# A nanobody against a bacterial DUF305 protein

The starting design is a nanobody that rests all three CDR loops on a mostly helical face of its target, a bacterial DUF305 domain-containing protein.

Target sequence: MKARNTLFAVLMLSLPAISAEHSEMKMTDMSTSASSQEYMAGMKDMHDKMMAAVNESDPDKAFAKGMVAHHEGAIAMAETELKYGKVPKMRKLAQDIIKAQKGEIEQMNKWLDSQK

Starting nanobody: QVQLVESGGGLVQPGGSLRLSCAASGRNLLDDDFPLLAWFRQAPGQGLEAVATIFGVFGRTYYADSVKGRFTISRDNSKNTLYLQMNSLRAEDTAVYYCAAGDIAEGRYEYWGQGTLVTVSS

Modelled complex:
Amino acid sequence: MKARNTLFAVLMLSLPAISAEHSEMKMTDMSTSASSQEYMAGMKDMHDKMMAAVNESDPDKAFAKGMVAHHEGAIAMAETELKYGKVPKMRKLAQDIIKAQKGEIEQMNKWLDSQK
Amino acid sequence: QVQLVESGGGLVQPGGSLRLSCAASGRNLLDDDFPLLAWFRQAPGQGLEAVATIFGVFGRTYYADSVKGRFTISRDNSKNTLYLQMNSLRAEDTAVYYCAAGDIAEGRYEYWGQGTLVTVSS
């Protein structure tokens, strides 16, 4: 038996601190679930970075910078799915998205670094 | 074969600050596809509490309500190290602090450090 803190690990089968209390949120007319809030935050960050990228005058650099930002947002969405999602097919798709888009981000960043 | 070693604990007065470090070895946990890293604490006679989590490829964060605005989790990929900056410390922050690492897809923490004691006292 080599499972250090085995009892603790069993108790923590879900992501930590998932006791989703949103006592400060008002439930007026829209969903304010923890996952919806997390999706919205990730999309805001993505949009800010993509808008900055379009100011690049070199179209190839604009594409690479913009697509890196897009892929970061897509990975964030997939991670939120893994945190809250329960459907195996969607969770598997999220894992595949993360793996594929990590590779594409690495490729675009390597090219961008070569243009300095 | 992953090992986590915490450091930076100690005695501090209320209102003070400490920075905890968690050095990882064996494998660079930040190169995983689904990284899940956290600081936990256990006060005397209490259960284990998740304090701060940093997860995902680009380091998204979550904090327990009791520490929001006072604690900051961060990581340094080049050093394979996780940090917890603790500001405005209070007596109720007194605990053994543990670094933990795991996998979002599995939803559990597989690797644990041995802990570092933080005492907040006059």

Numbering is sequential along each chain and follows no antibody scheme. In CDR1, F34 lies among the target's L82, Q95, I98 and K99, while D33 pairs with target K102. In CDR2, V57 and F58 cover target I75, and R60 reaches target E38 and E79. CDR3 sets I104 against target L82.

All structures here are predicted, and the binding outcomes are computed from them, not measured. Each mutant is compared with its parent, the best design so far, and its changes carry forward only where stated.

## 1. G56→N

Can asparagine replace the binder's G56 in CDR2? The change is predicted to impair binding severely. Glycine only grazes target E79, yet the mutant has no reliable placement. The loop may need glycine's small size or unusual backbone freedom.

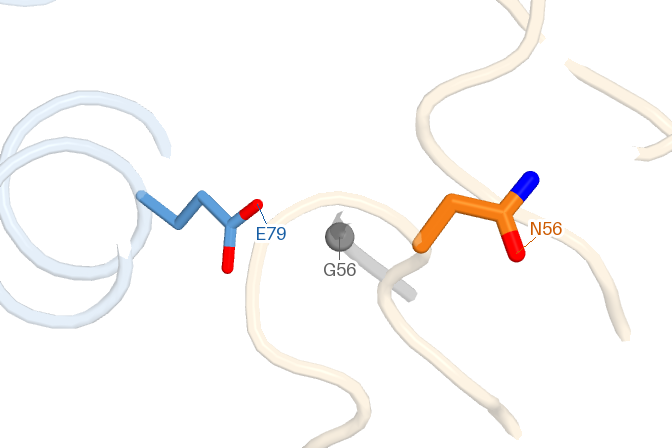
G56→N on the parent's pose near target E79, with the old side chain gray, the new one orange and target residues blue. Dashes in these pictures mark polar contacts in a single prediction; the discussion ignores those that don't recur across predictions.

## 2. F58→H

What if the binder's F58 becomes histidine? A far weaker binder is expected. Phenylalanine lies against target E72, I75 and I105, and with histidine the pose becomes uncertain. A smaller, more polar ring probably covers the isoleucines poorly.

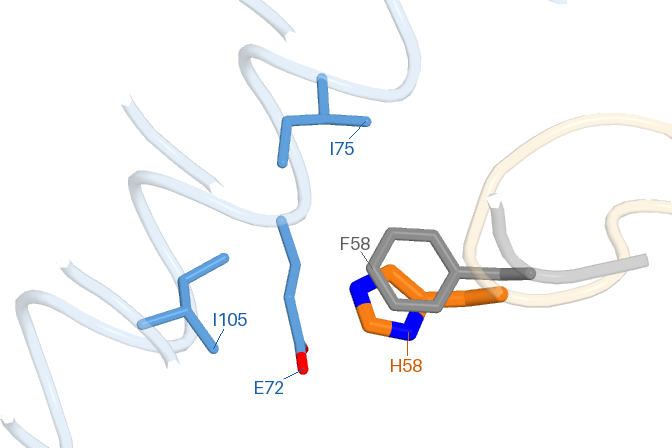
F58→H beside target E72, I75 and I105.

## 3. L36→W, T53→I, R60→H

How does the nanobody fare with L36→W, T53→I and R60→H? Together they are predicted to impair binding greatly. L36 and T53 make no steady target contact, but R60 forms salt bridges with target E38 and E79 and hydrogen bonds with T80 and the A76 backbone. Losing that network could explain why no dependable pose emerges, though the other changes may contribute.

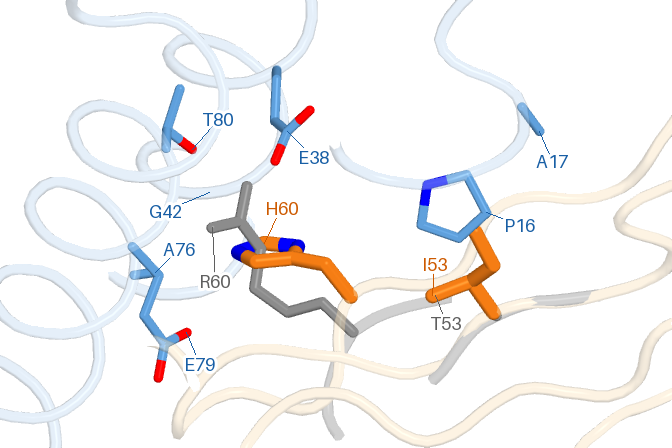
R60→H and T53→I on the parent's pose, with target residues including E38, A76, E79 and T80.

## 4. G107→R

What does arginine do in place of G107 in CDR3? This mutant is expected to be a stronger binder and becomes the parent. Glycine has no steady contact, whereas arginine hydrogen bonds to the backbone of target L82, K83 and G85. The pose shifts, and binder A105 meets target L82. Backbone carbonyls where a helix ends often welcome a positive group, which may outweigh repulsion from the target's nearby R91.

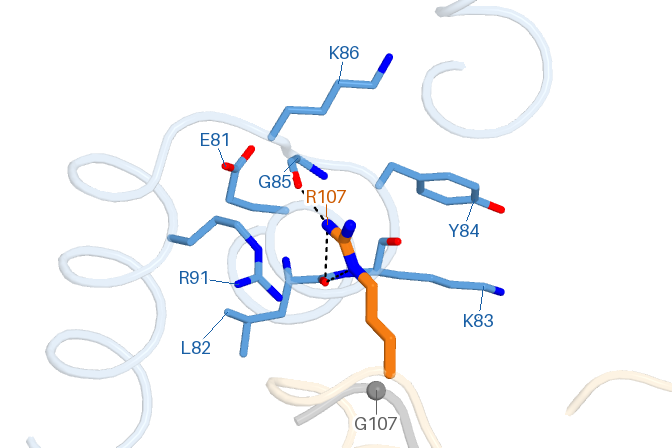
G107→R beside target E81 through K86 and R91.

## 5. I104→D

Would aspartate serve in place of the binder's I104? It is predicted to impair binding sharply. Isoleucine leans on target L82 and K83, and the mutant cannot be placed with confidence. Although lysine offers an opposite charge, burying a carboxylate beside leucine probably costs too much.

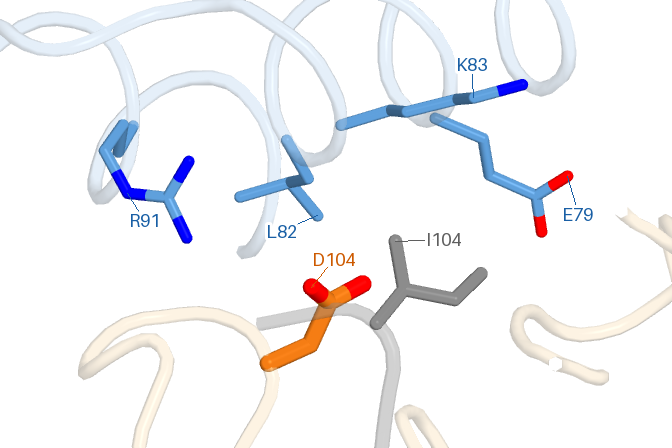
I104→D among target E79, L82, K83 and R91.

## 6. D31→F, F34→I, V57→I

What follows from D31→F, F34→I and V57→I in the binder? The expected result is a much weaker binder, with no trustworthy pose. In the parent, D31 brushes target K102, F34 covers the patch around target I98, and V57 fits against target I75 and K102. Shape may matter as much as hydrophobicity, but no single change can be blamed.

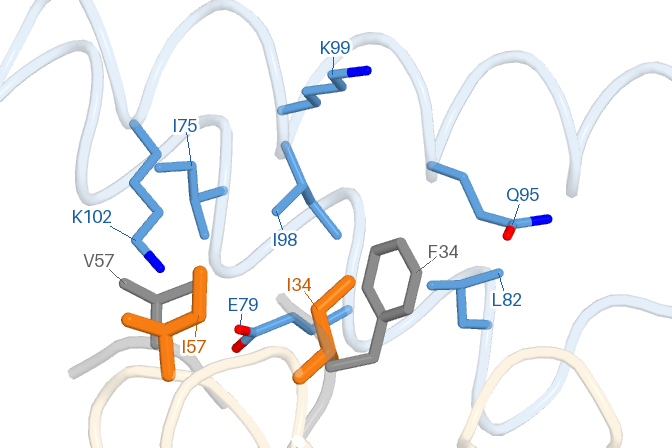
V57→I and F34→I with target residues including I75, L82, I98 and K102.

## 7. R60→Q

Can glutamine do the job of the binder's R60? On its own, this change is predicted to impair binding heavily. Glutamine can hydrogen bond, but it is shorter and cannot form salt bridges with target E38 and E79. No convincing pose remains, suggesting that this acidic site needs arginine's charge, reach or both.

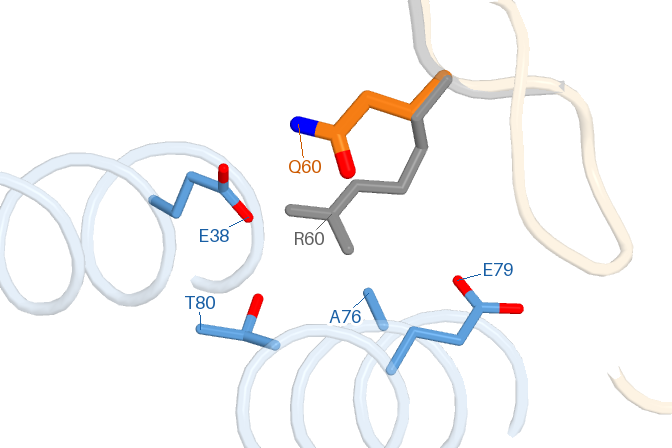
R60→Q on the parent's pose, beside target E38, A76, E79 and T80.

## 8. D33→N, G56→P, R60→K

What about D33→N, G56→P and R60→K together? The nanobody is expected to be a far weaker binder, and its placement is unresolved. Asparagine removes the charge facing target K102, proline restricts CDR2, and lysine keeps arginine's charge without its broad hydrogen-bonding group. This mutant cannot tell us whether lysine alone would serve.

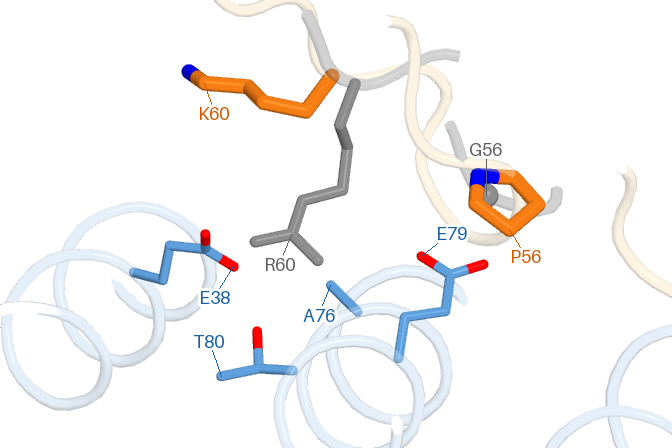
R60→K and G56→P on the parent's pose, near target E38, A76, E79 and T80.

## 9. G56→P

What does the binder's G56→P do alone? It too is predicted to impair binding severely. Glycine's contact with target E79 is marginal, so the lack of a reliable pose may reflect a distorted loop. Proline could by itself account for the previous result.

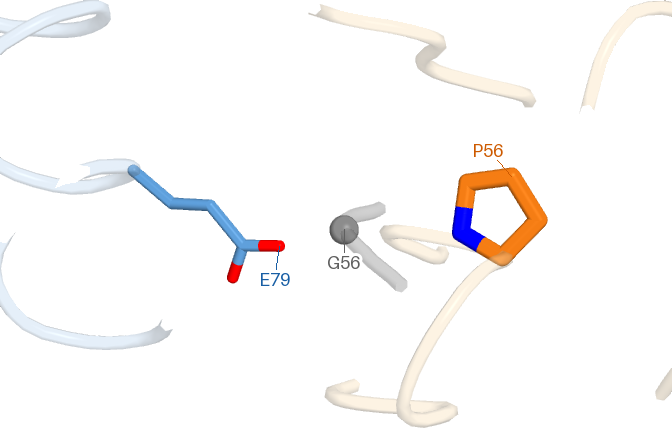
G56→P on the parent's pose, near target E79.

## 10. F34→L, V57→Y, A105→S

How do F34→L, V57→Y and A105→S suit the nanobody? A much weaker binder is expected, with no clear pose. Leucine offers less surface to the patch around target I98, tyrosine may crowd target I75 and K102, and serine adds polarity beside target L82 and Q95. Any of these could matter.

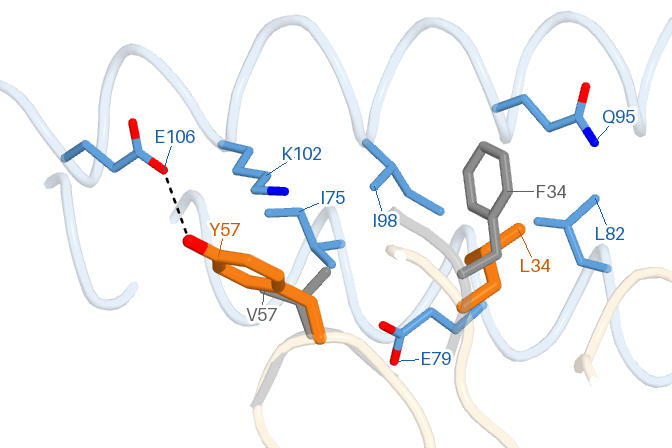
V57→Y and F34→L with target residues including I75, L82, Q95, I98 and K102.

## 11. G56→E

Is glutamate an option at the binder's G56? It is predicted to impair binding greatly, leaving the pose in doubt. Repulsion from target E79 is possible, but neutral asparagine and proline also fare badly. A need for glycine's compactness or flexibility fits all three better.

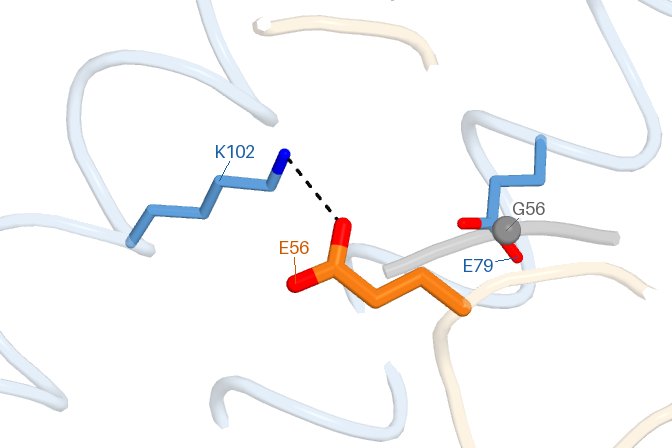
G56→E near target E79 and K102.

## 12. D33→I, F55→G, R107→D

What happens with D33→I, F55→G and R107→D in the nanobody? This combination is expected to give a far weaker binder, without a credible pose. Isoleucine cannot form the salt bridge to target K102, glycine removes a ring skimming target E38 and K83, and aspartate cannot donate arginine's hydrogen bonds to the target backbone. Their separate costs are unknown.

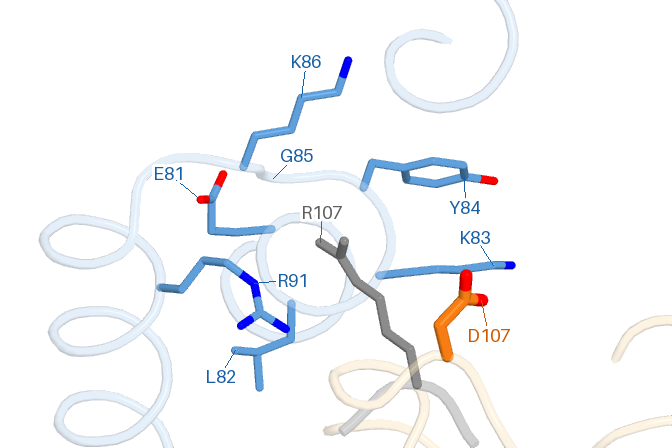
R107→D on the parent's pose, beside target E81 through K86 and R91.

## 13. L30→F, F55→Y, I104→L

Where do L30→F, F55→Y and I104→L take the binder? They are predicted to improve binding, and all three pass into the new parent. Y55 rests on target K83 and hydrogen bonds to it and E38, both of which phenylalanine only skims. L104 keeps the contacts with target L82 and K83 and adds E79. Position 30 has no steady contact before or after. The added hydroxyl and leucine's different branching are plausible contributors, but neither is tested alone.

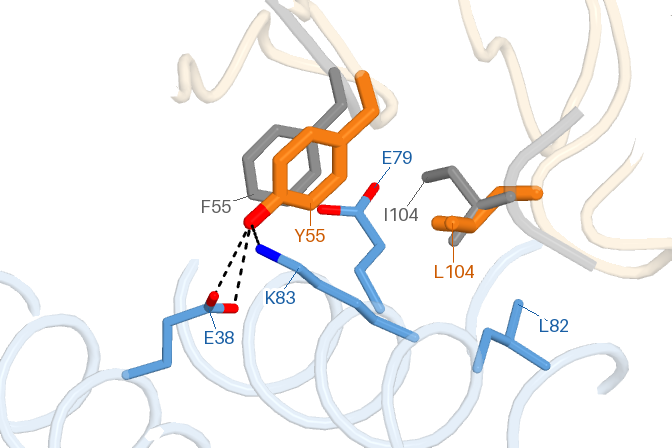
I104→L and F55→Y with target E38, E79, L82 and K83.

## 14. D33→F

Can phenylalanine stand in for the binder's D33? The mutant is expected to be a much weaker binder. The ring touches target I98, K99 and K102, and a backbone hydrogen bond to K102 forms, but the salt bridge is gone. As the pose shifts, binder V57 and F58 find new neighbors, with V57 leaving target K102 and F58 leaving I75 and I105. The charge pair may help hold the whole interface in register.

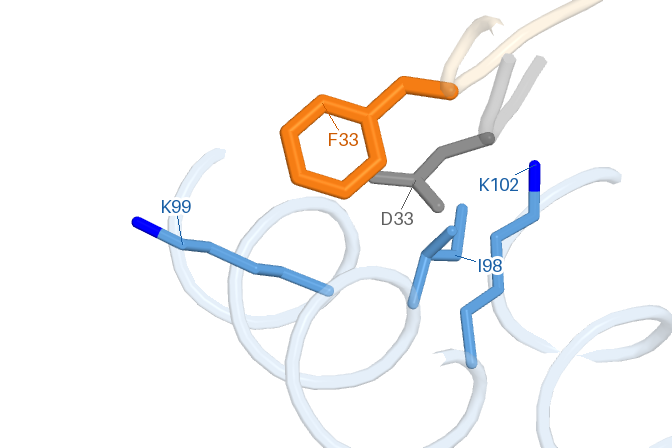
D33→F near target I98, K99 and K102, with the parent laid onto the new pose.

## 15. R107→W

How does tryptophan compare with the binder's R107? It is predicted to impair binding. The ring lies against target K83, but the hydrogen bonds to the target backbone disappear. Binder R60 gains packing against target E79, while F58 loses target I105 and L104 loses target K83. Bulk seems a poor substitute for arginine's polar contacts.

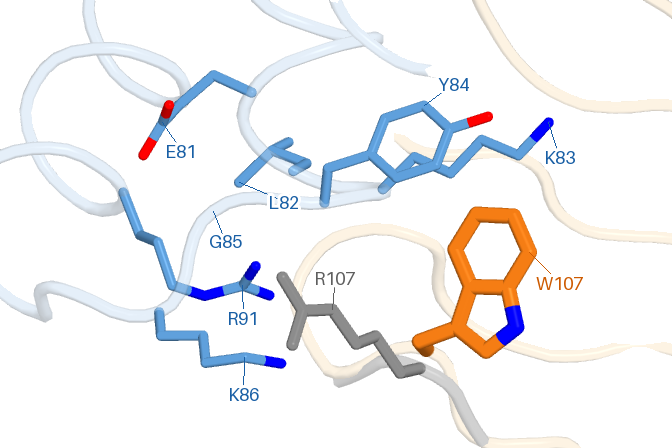
R107→W beside target E81 through K86 and R91.

## 16. Y62→D

What if Y62 in CDR2 becomes aspartate? A stronger binder is expected, and it becomes the parent. Tyrosine has no steady contact, while aspartate forms a salt bridge with target K83. That attraction apparently outweighs the like charge of nearby target E38.

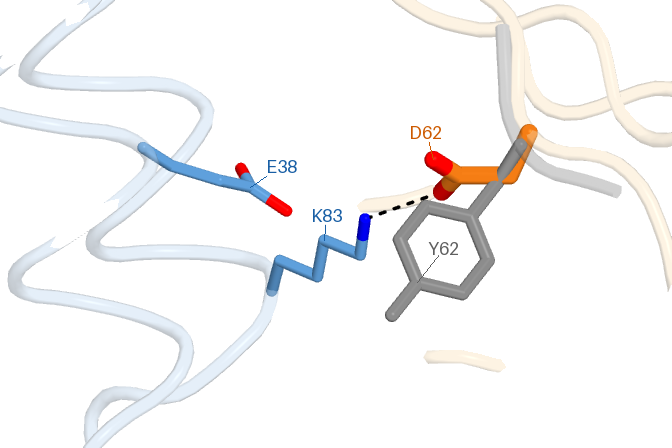
Y62→D with target E38 and K83.

## 17. D33→Q, F34→W, A105→H

What comes of D33→Q, F34→W and A105→H in the binder? The set is predicted to impair binding greatly. In a shifted pose, W34 keeps phenylalanine's neighbors and H105 adds a hydrogen bond to target Q95, but Q33 loses the salt bridge to target K102. That loss echoes D33→F, although the larger side chains at 34 and 105 may share responsibility.

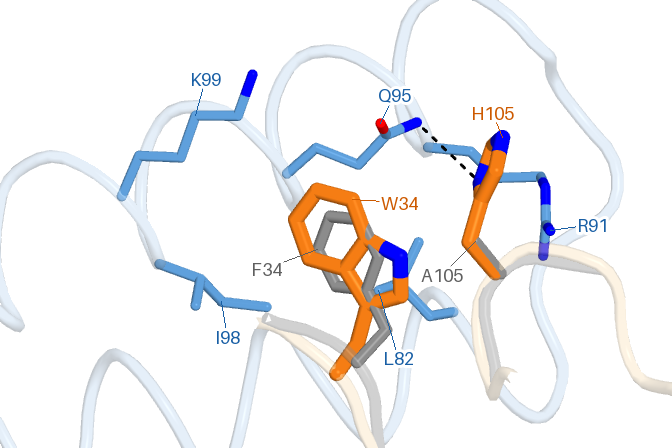
F34→W and A105→H near target L82, R91, Q95, I98 and K99, with the parent laid onto the new pose.

## 18. F34→Y

Does turning the binder's F34 into tyrosine matter? Predicted binding is about the same, so the parent stays. Tyrosine hydrogen bonds to the backbone of target Q95 and still meets Q95 and I98, but leaves L82 and K99. Elsewhere, binder D32 gains a backbone hydrogen bond to target K102, and L104 loses target K83. Gains and losses appear to cancel.

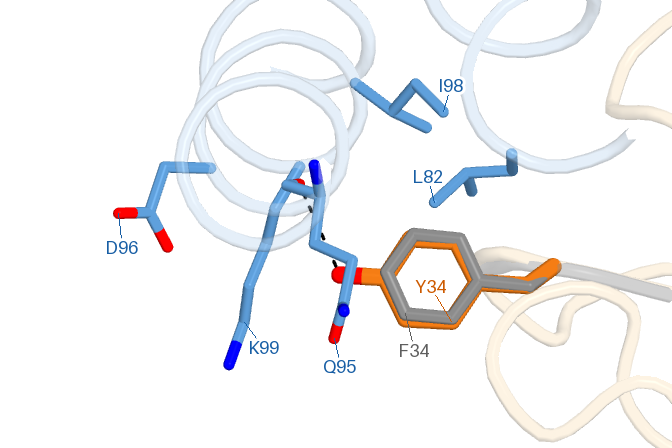
F34→Y among target L82, Q95, D96, I98 and K99.

## What this target wants

The best design overall is mutant 16, which carries L30→F, F55→Y, Y62→D, I104→L and G107→R. Its interface is confidently modelled, and it is expected to be a far stronger binder than the start.

Final sequence: QVQLVESGGGLVQPGGSLRLSCAASGRNLFDDDFPLLAWFRQAPGQGLEAVATIYGVFGRTDYADSVKGRFTISRDNSKNTLYLQMNSLRAEDTAVYYCAAGDLAERRYEYWGQGTLVTVSS

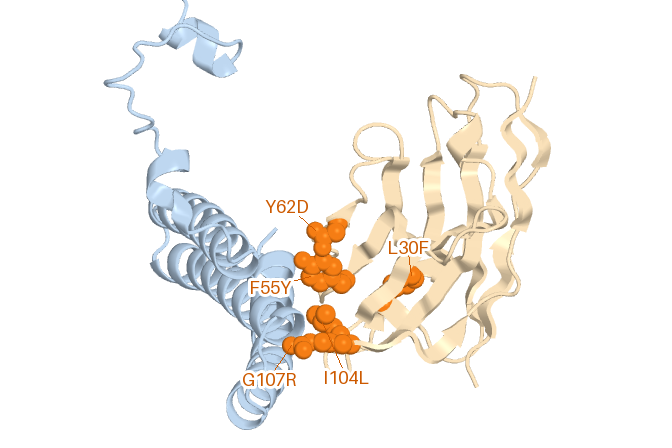
The final complex, with the target pale blue, the binder pale orange and side chains that differ from the start as orange spheres.

The predictions favor charged binder residues with well-placed partners: D33 for target K102, R60 for target E38 and E79, D62 for target K83, and R107 for the target backbone at L82, K83 and G85. They also favor well-fitted nonpolar surfaces, with F58 over target I75 and I105, phenylalanine or tyrosine at 34 beside target I98, and an aliphatic side chain at 104 against target L82. Binder Y55, V57 and A105 complete the interface, though their support comes only from combined changes.

The same predictions argue against replacing the binder's G56, removing the charge at 33 or 60, putting histidine at 58 or aspartate at 104, and trading the hydrogen bonds of R107 for bulk.